The target is an AB hydrolase-1 domain-containing protein from Desulfobacterales.

Target sequence: METAIILKAPGADLEARFRAISKTKAVVVTHPHPLYGGDMDNSVVLAIADAFEQAGYSVLRFNFRGTGRSQGSYDDGFGEQQDVTAAIGYLKHSGFQNIDLAGYSFGAWILARWAMHNAGHAHRIFLIAPPVAFMDFDKHSPIPGLAHIFTGSLDDLAPPDPIRFALRQWQPDAPCHVIQGADHSLWGHFQTLQQGIVQALQGGRQRD

Starting minibinder: MSKETKKKLKKFKRIFLKHFEGFLKKFLKEYKEASEEDREKVIKKHEKNLGKMLNIQEKYFIKTFFN

The predicted pose of the binder on its target:
Amino acid sequence: METAIILKAPGADLEARFRAISKTKAVVVTHPHPLYGGDMDNSVVLAIADAFEQAGYSVLRFNFRGTGRSQGSYDDGFGEQQDVTAAIGYLKHSGFQNIDLAGYSFGAWILARWAMHNAGHAHRIFLIAPPVAFMDFDKHSPIPGLAHIFTGSLDDLAPPDPIRFALRQWQPDAPCHVIQGADHSLWGHFQTLQQGIVQALQGGRQRD
Amino acid sequence: MSKETKKKLKKFKRIFLKHFEGFLKKFLKEYKEASEEDREKVIKKHEKNLGKMLNIQEKYFIKTFFN
């Protein structure tokens, strides 16, 4: 059962949804650009949430400041990092010790920026369609905790080749999973994305 | 116009229109759902957000065409 909760971030109470499944495994899912209509109910966000639920994870989704019923205003990627910290804090106070983060588009950009200043505060970070061709990413520093990237082969905002180049500095061992035929919306490819996430969560180790 | 420039323009126009459509749909939905008392607040919020959205698109345009 999904419950409505309020996250307490500096300067903004945030609208959120929490689905409790596991008492030990949790993920925070971040949404695409609010200025372009993105929010916690975006279809890609829901597809990511469903994949983590299939793997038995408790899932926290929330609206960034100034989105939906969340207080505050869009803050150009600064206050939004504080929103991620508030979401993690809620899960830590609820007893979760290892908290994964998964972000789509703008949400991936926020996680990348957040991670560079918050090493050790997330278990694993999944970036879905990180818009390296559209948003300003630091491509010369590590992203602590980066575990997996997913993007479409036809994604003009998160194209695979610039991402692979940035991965050399971000985390060279993290796989970049390319979804053939998908654009930035991932429309028509949610099942492929979900299967990839579930496989990554099952450990990613090959057994002989 | 060169083939390369035509390709860049087509890509920019598609991205811009998709983003602007997303902005307008969000604004219209919030305006429709707002009470009479809150509609002015919704307009002011989206006026501010429109400026930020257009600034992001301008930076992308300059990077795409002028480096």

All structures and effects on binding here are predicted, not measured.

Trial 1 gives the binder aspartate in place of Gln57 and phenylalanine in place of Tyr60. Both original residues, on helix 2, rest against target Phe134, and Gln57 hydrogen-bonds to target Tyr36. Once these substitutions are made, the predicted interaction is undermined, and the starting design remains the current lead. No reliable complex emerges, so neither substitution can be singled out.

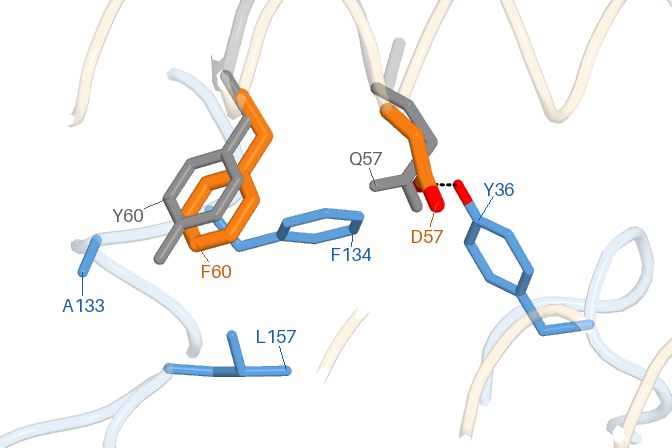
Aspartate 57 and phenylalanine 60 near target Tyr36 and Phe134, with old side chains gray, new ones orange and target residues blue. Each close-up shows one of several predicted models, with close polar atoms joined by dashes; a bond that most other predictions lack is treated as absent in the text.

Trial 2 puts isoleucine in place of Arg14 and Tyr60, tyrosine in place of Phe23 and proline in place of Lys48. Arg14 forms a salt bridge with target Asp156, Tyr60 meets target Phe134, Phe23 grazes target Leu35 and Tyr36, and Lys48 has no stable partner. There is reason to expect much weaker binding. The binder's placement becomes uncertain, perhaps because the salt bridge is removed and proline disrupts helix 2.

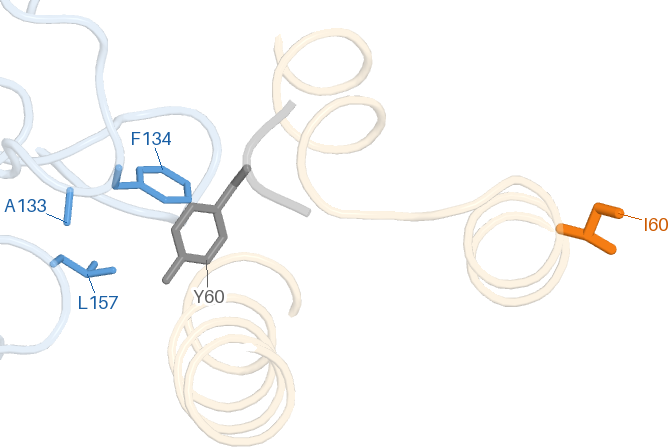
Isoleucine 60, overlaid on the earlier pose, near target Ala133 and Phe134.

Trial 3 brings arginine in place of Lys11, threonine in place of Lys18, lysine in place of His19 and histidine in place of Asn49. The originals touch, respectively, target Asp156, Ser185 (faintly), the Tyr36 and Phe134 rings, and Leu35. The predicted outcome for binding is a steep decline. No dependable pose appears; a charged lysine may suit those rings poorly.

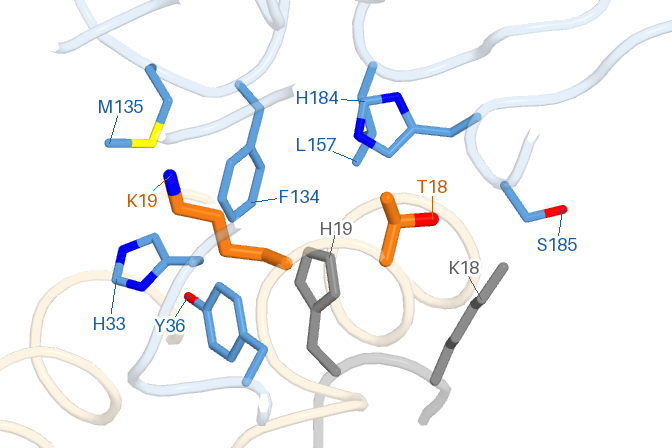
Lysine 19 and threonine 18, overlaid on the earlier pose, near target Tyr36, Phe134 and Ser185.

Trial 4 has leucine in place of Phe23, Ile56 and Gln57, and methionine in place of Lys52. Phe23 skims target Leu35 and Tyr36, Ile56 and Gln57 meet target Phe134, and Gln57 bonds to target Tyr36. Lys52 lies along target Tyr74, hydrogen-bonds to its backbone and pairs with target Asp76. Following these substitutions, the target is predicted to be bound far worse than by the current lead. The pose is unresolved, possibly because greasy side chains cannot replace the polar links.

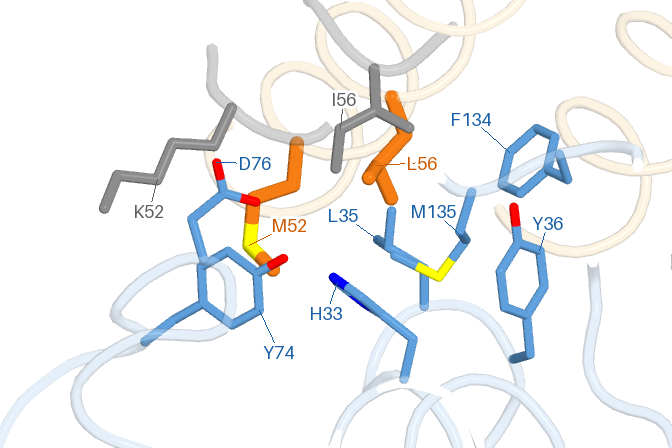
Leucine 56 and methionine 52 near target Tyr74, Asp76 and Phe134.

Trial 5 puts glutamate in place of both Lys26, which touches target Gly37 and pairs with target Asp39, and Tyr60, beside target Phe134. Once this is done, the predicted interaction is severely undermined. No trustworthy complex forms. Plausibly, one new carboxylate repels Asp39 while the other is a poor neighbor for an aromatic ring.

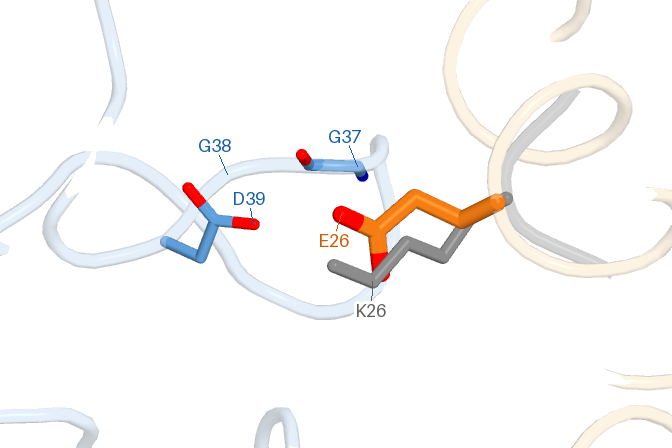
Glutamate 26, overlaid on the earlier pose, near target Gly37 and Asp39.

Trial 6 tests leucine in place of Asn49, which sits against target Leu35. There is reason to expect that this makes binding weaker. Leucine keeps that contact, while binder Lys52 loses its hydrogen bond to the target Tyr74 backbone. Added hydrophobicity apparently earns nothing here, though the contacts do not fully explain the decline.

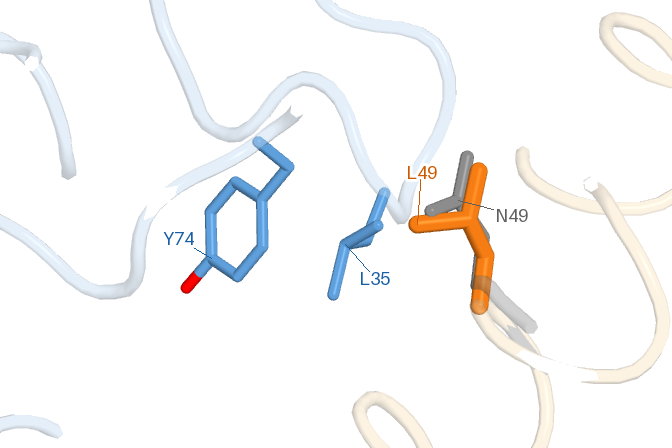
Leucine 49 near target Leu35 and Tyr74.

Trial 7 places alanine in place of Lys11, glutamate in place of Arg14, proline in place of Lys52 and leucine in place of Ile56. The first two originals engage target Asp156, Lys52 holds target Tyr74 and Asp76, and Ile56 meets target Phe134. The predicted outcome is a large decline. The binder finds no credible position, likely because two salt bridges go, glutamate faces an aspartate and proline interrupts a helix.

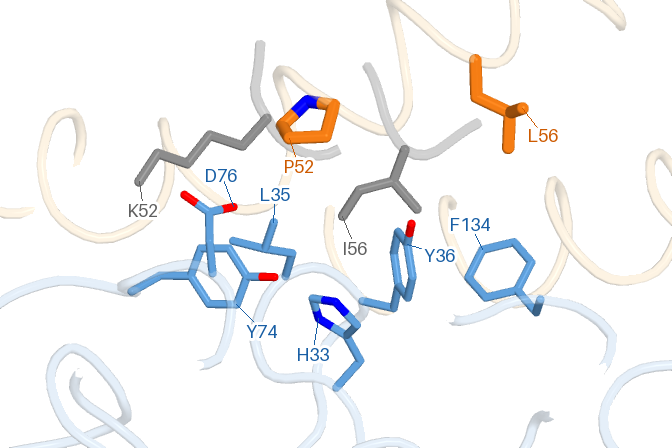
Proline 52 and leucine 56, overlaid on the earlier pose, near target Tyr74, Asp76 and Phe134.

Trial 8 has isoleucine in place of Lys11, glutamate in place of Lys18, methionine in place of Phe20 and leucine in place of Ile56. Lys11 touches target Asp156, Lys18 brushes target Ser185, Phe20 has no lasting partner, and Ile56 meets target Phe134. Following these substitutions, the target is predicted to be bound better, and this becomes the current lead. Ile11 still touches Asp156, Glu18 and Met20 make no persistent contact, and Leu56 reaches target His33. Leucine favors helices more than isoleucine and may fit better, but the credit cannot be divided, and it also featured in two declines.

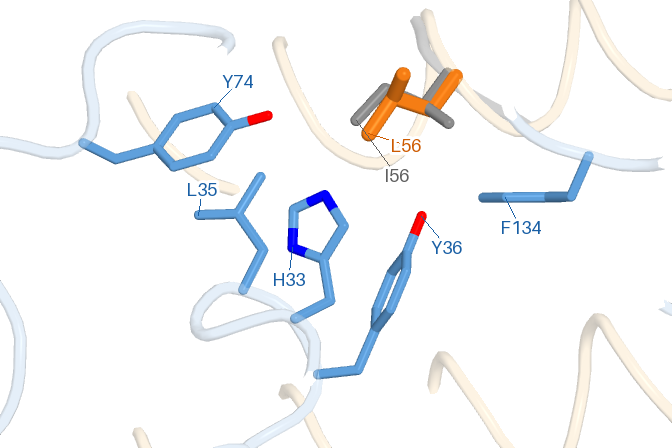
Leucine 56 near target His33, Tyr36 and Phe134.

Trial 9 tests aspartate alone in place of Gln57, the hydrogen-bond partner of target Tyr36. Once it is introduced, the predicted interaction is undermined. Asp57 only grazes target Tyr36 and Phe134. Binder Met53 gains a backbone hydrogen bond to Tyr36 and binder Tyr60 reaches target Leu157, but these seem not to compensate. Aspartate is probably too short, and its charge unwelcome beside the rings.

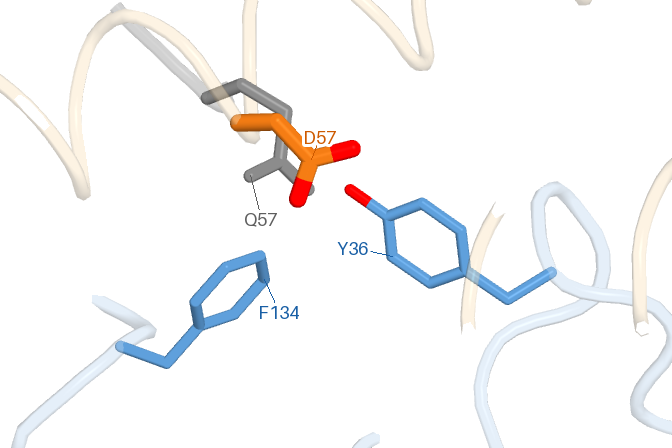
Aspartate 57 near target Tyr36 and Phe134.

Trial 10 puts valine in place of Phe23, which lightly touches target Leu35 and Tyr36, and leucine in place of Met53, which leans on Tyr36. There is reason to expect much weaker binding. No convincing pose results. Branched leucine may fit where flexible methionine did only with difficulty, or Phe23 may matter more than its light contacts suggest.

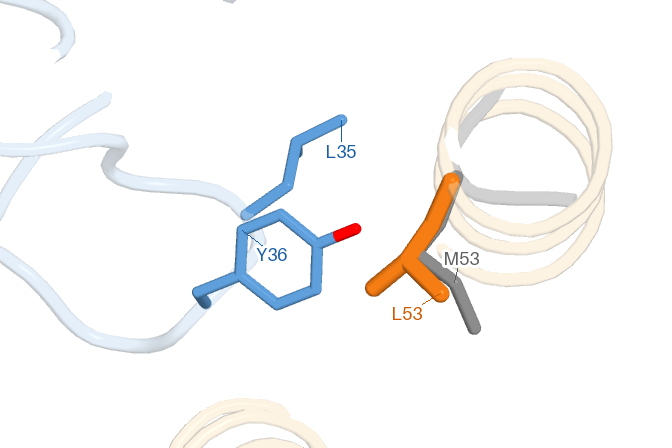
Leucine 53 near target Leu35 and Tyr36.

Trial 11 makes a single change: alanine in place of Met53, against target Tyr36. The predicted outcome is an improvement, and the variant becomes the current lead. Ala53 nestles against target Leu35 and Tyr36, and its backbone hydrogen-bonds to Tyr36. Binder Leu56 now reaches Tyr36 too, and binder Tyr60 touches target Leu157. The small side chain probably lets helix 2 settle closer to this loop.

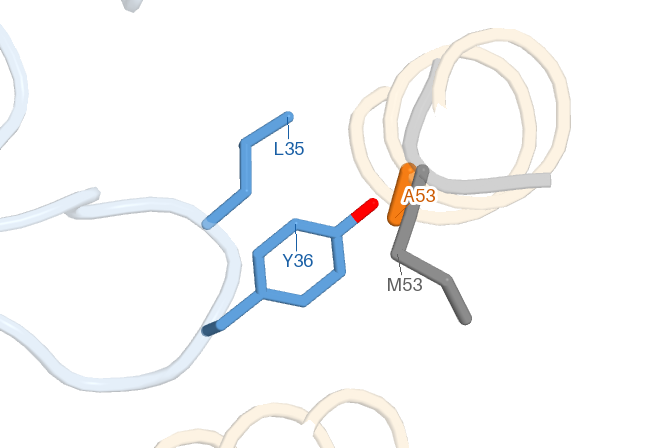
Alanine 53 near target Leu35 and Tyr36.

Trial 12 has arginine in place of Lys26, which in the current lead touches target Gly37, and glycine in place of His46, which has no regular partner. Following these substitutions, the target is predicted to be bound better, and both are carried forward. Arg26 keeps the Gly37 contact, hydrogen-bonds to the backbone of target Pro34, Gly37 and Gly38, and forms a salt bridge with target Asp39. Gly46 stays out of contact, and binder Lys52 loses its bond to the target Tyr74 backbone. Arginine's broad guanidinium group suits a glycine-rich loop with accessible carbonyls and is the likelier contributor, though it is not tested alone.

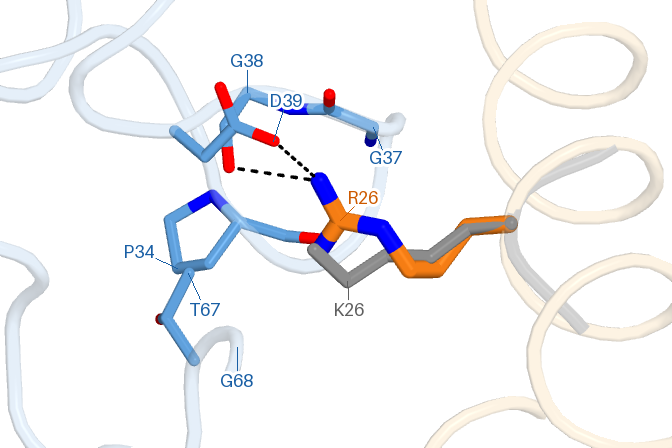
Arginine 26 near target Pro34, Gly37, Gly38 and Asp39.

Trial 13 brings lysine in place of Arg14, phenylalanine in place of Ile15 and Asn49, and proline in place of Leu56. The originals contact, respectively, target Asp156, Leu157, Leu35, and the cluster of His33, Tyr36 and Phe134. Once these substitutions are made, the predicted interaction is greatly undermined. The complex cannot be placed with confidence. Proline may distort helix 2 at a central contact, and the new rings may crowd the interface.

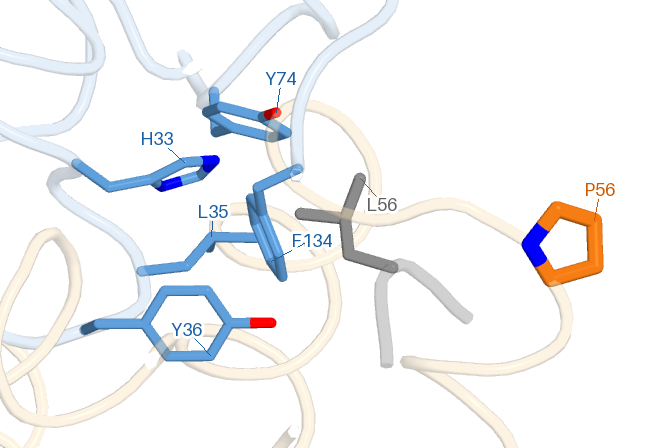
Proline 56, overlaid on the earlier pose, near target His33, Tyr36 and Phe134.

Trial 14 puts valine in place of both Asn49, beside target Leu35, and Leu56, among target His33, Tyr36 and Phe134. There is reason to expect weaker binding. Val49 retains Leu35, but the shorter Val56 misses His33. Binder Met20 and Gln57 gain contact with Tyr36, and binder Lys52 with Leu35. However, binder Arg26 loses its bonds to target Pro34 and Gly38, and binder Lys45 its bond to target Gly66. A small shift may be trading backbone hydrogen bonds for less useful packing.

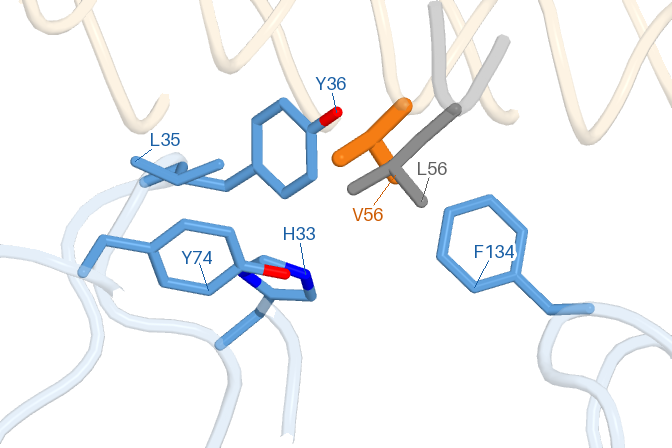
Valine 56 near target His33, Tyr36 and Phe134.

Trial 15 tests valine in place of Ala53, which touches target Leu35 and Tyr36 and bonds to Tyr36 through its backbone. The predicted outcome is a decline. Valine touches both residues, but the hydrogen bond disappears and binder Leu56 loses target Phe134. Branching so close to the backbone probably holds the helix away.

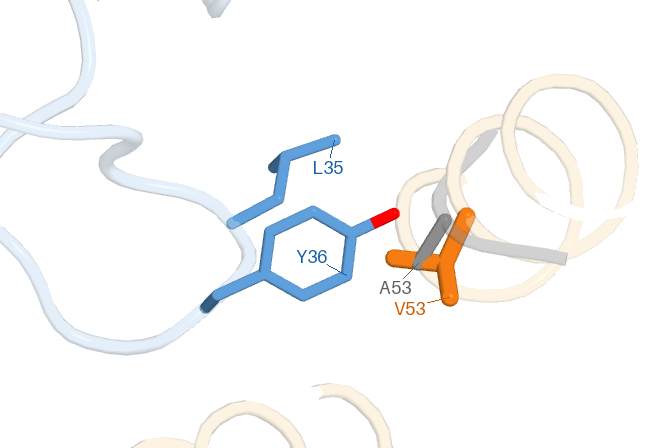
Valine 53 near target Leu35 and Tyr36.

Trial 16 has leucine in place of Ile11, against target Asp156, and serine in place of Phe23, at the edge of target Leu35 and Tyr36. Following these substitutions, the target is predicted to be bound worse than by the current lead. Leu11 keeps its contact, and Ser23 hydrogen-bonds to the Leu35 backbone. Yet binder Tyr60 loses target Ala133, and binder Lys63 its bond to the target Met135 backbone. Removing the ring may alter how the helices sit together, though either substitution could be responsible.

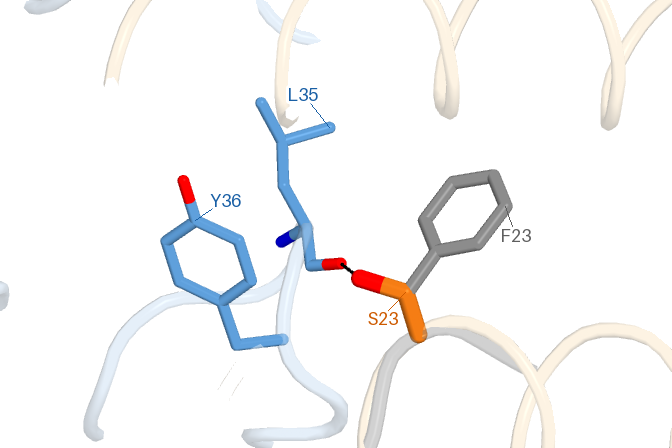
Serine 23 near target Leu35 and Tyr36.

The best design is that of trial 12, with a confidently modelled interface and far better predicted binding than the start. It carries Ile11, Glu18, Met20, Arg26, Gly46, Ala53 and Leu56.

Final sequence: MSKETKKKLKIFKRIFLEHMEGFLKRFLKEYKEASEEDREKVIKKGEKNLGKALNLQEKYFIKTFFN

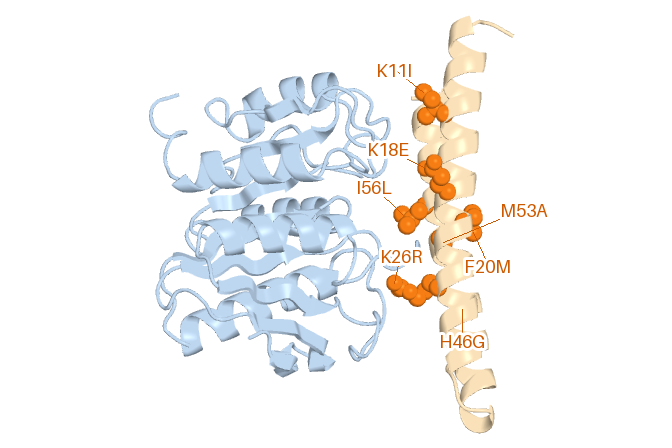
The final complex, with the target pale blue, the binder pale orange and side chains that differ from the start as orange spheres.

The predictions favor a binder that fits closely around the target's Leu35, Tyr36 and Phe134. On binder helix 2, that means a small alanine at 53, a leucine at 56 long enough to reach target His33, and a neutral glutamine at 57 bonding to Tyr36, with Asn49 and Tyr60 on either side. On helix 1, His19 meets the same aromatic pair, while Ile11 and Ile15 cover target Asp156 and Leu157.

Around this center, the models favor positive side chains facing the target's aspartates: binder Arg14 with Asp156, Arg26 with Asp39, Lys52 with Asp76, and Lys63 with Asp136, although Lys63 also lies near the like-charged target Lys139. Binder Arg26, Lys45 and Lys63 also hydrogen-bond to the backbone of the target's loops.

The predictions disfavor leucine at binder position 49, valine at 53 and aspartate at 57, each tested alone. With less certainty, since they occur only in combinations, they also argue against prolines in helix 2, acids facing the target's aspartates, and replacing Phe23 or Tyr60.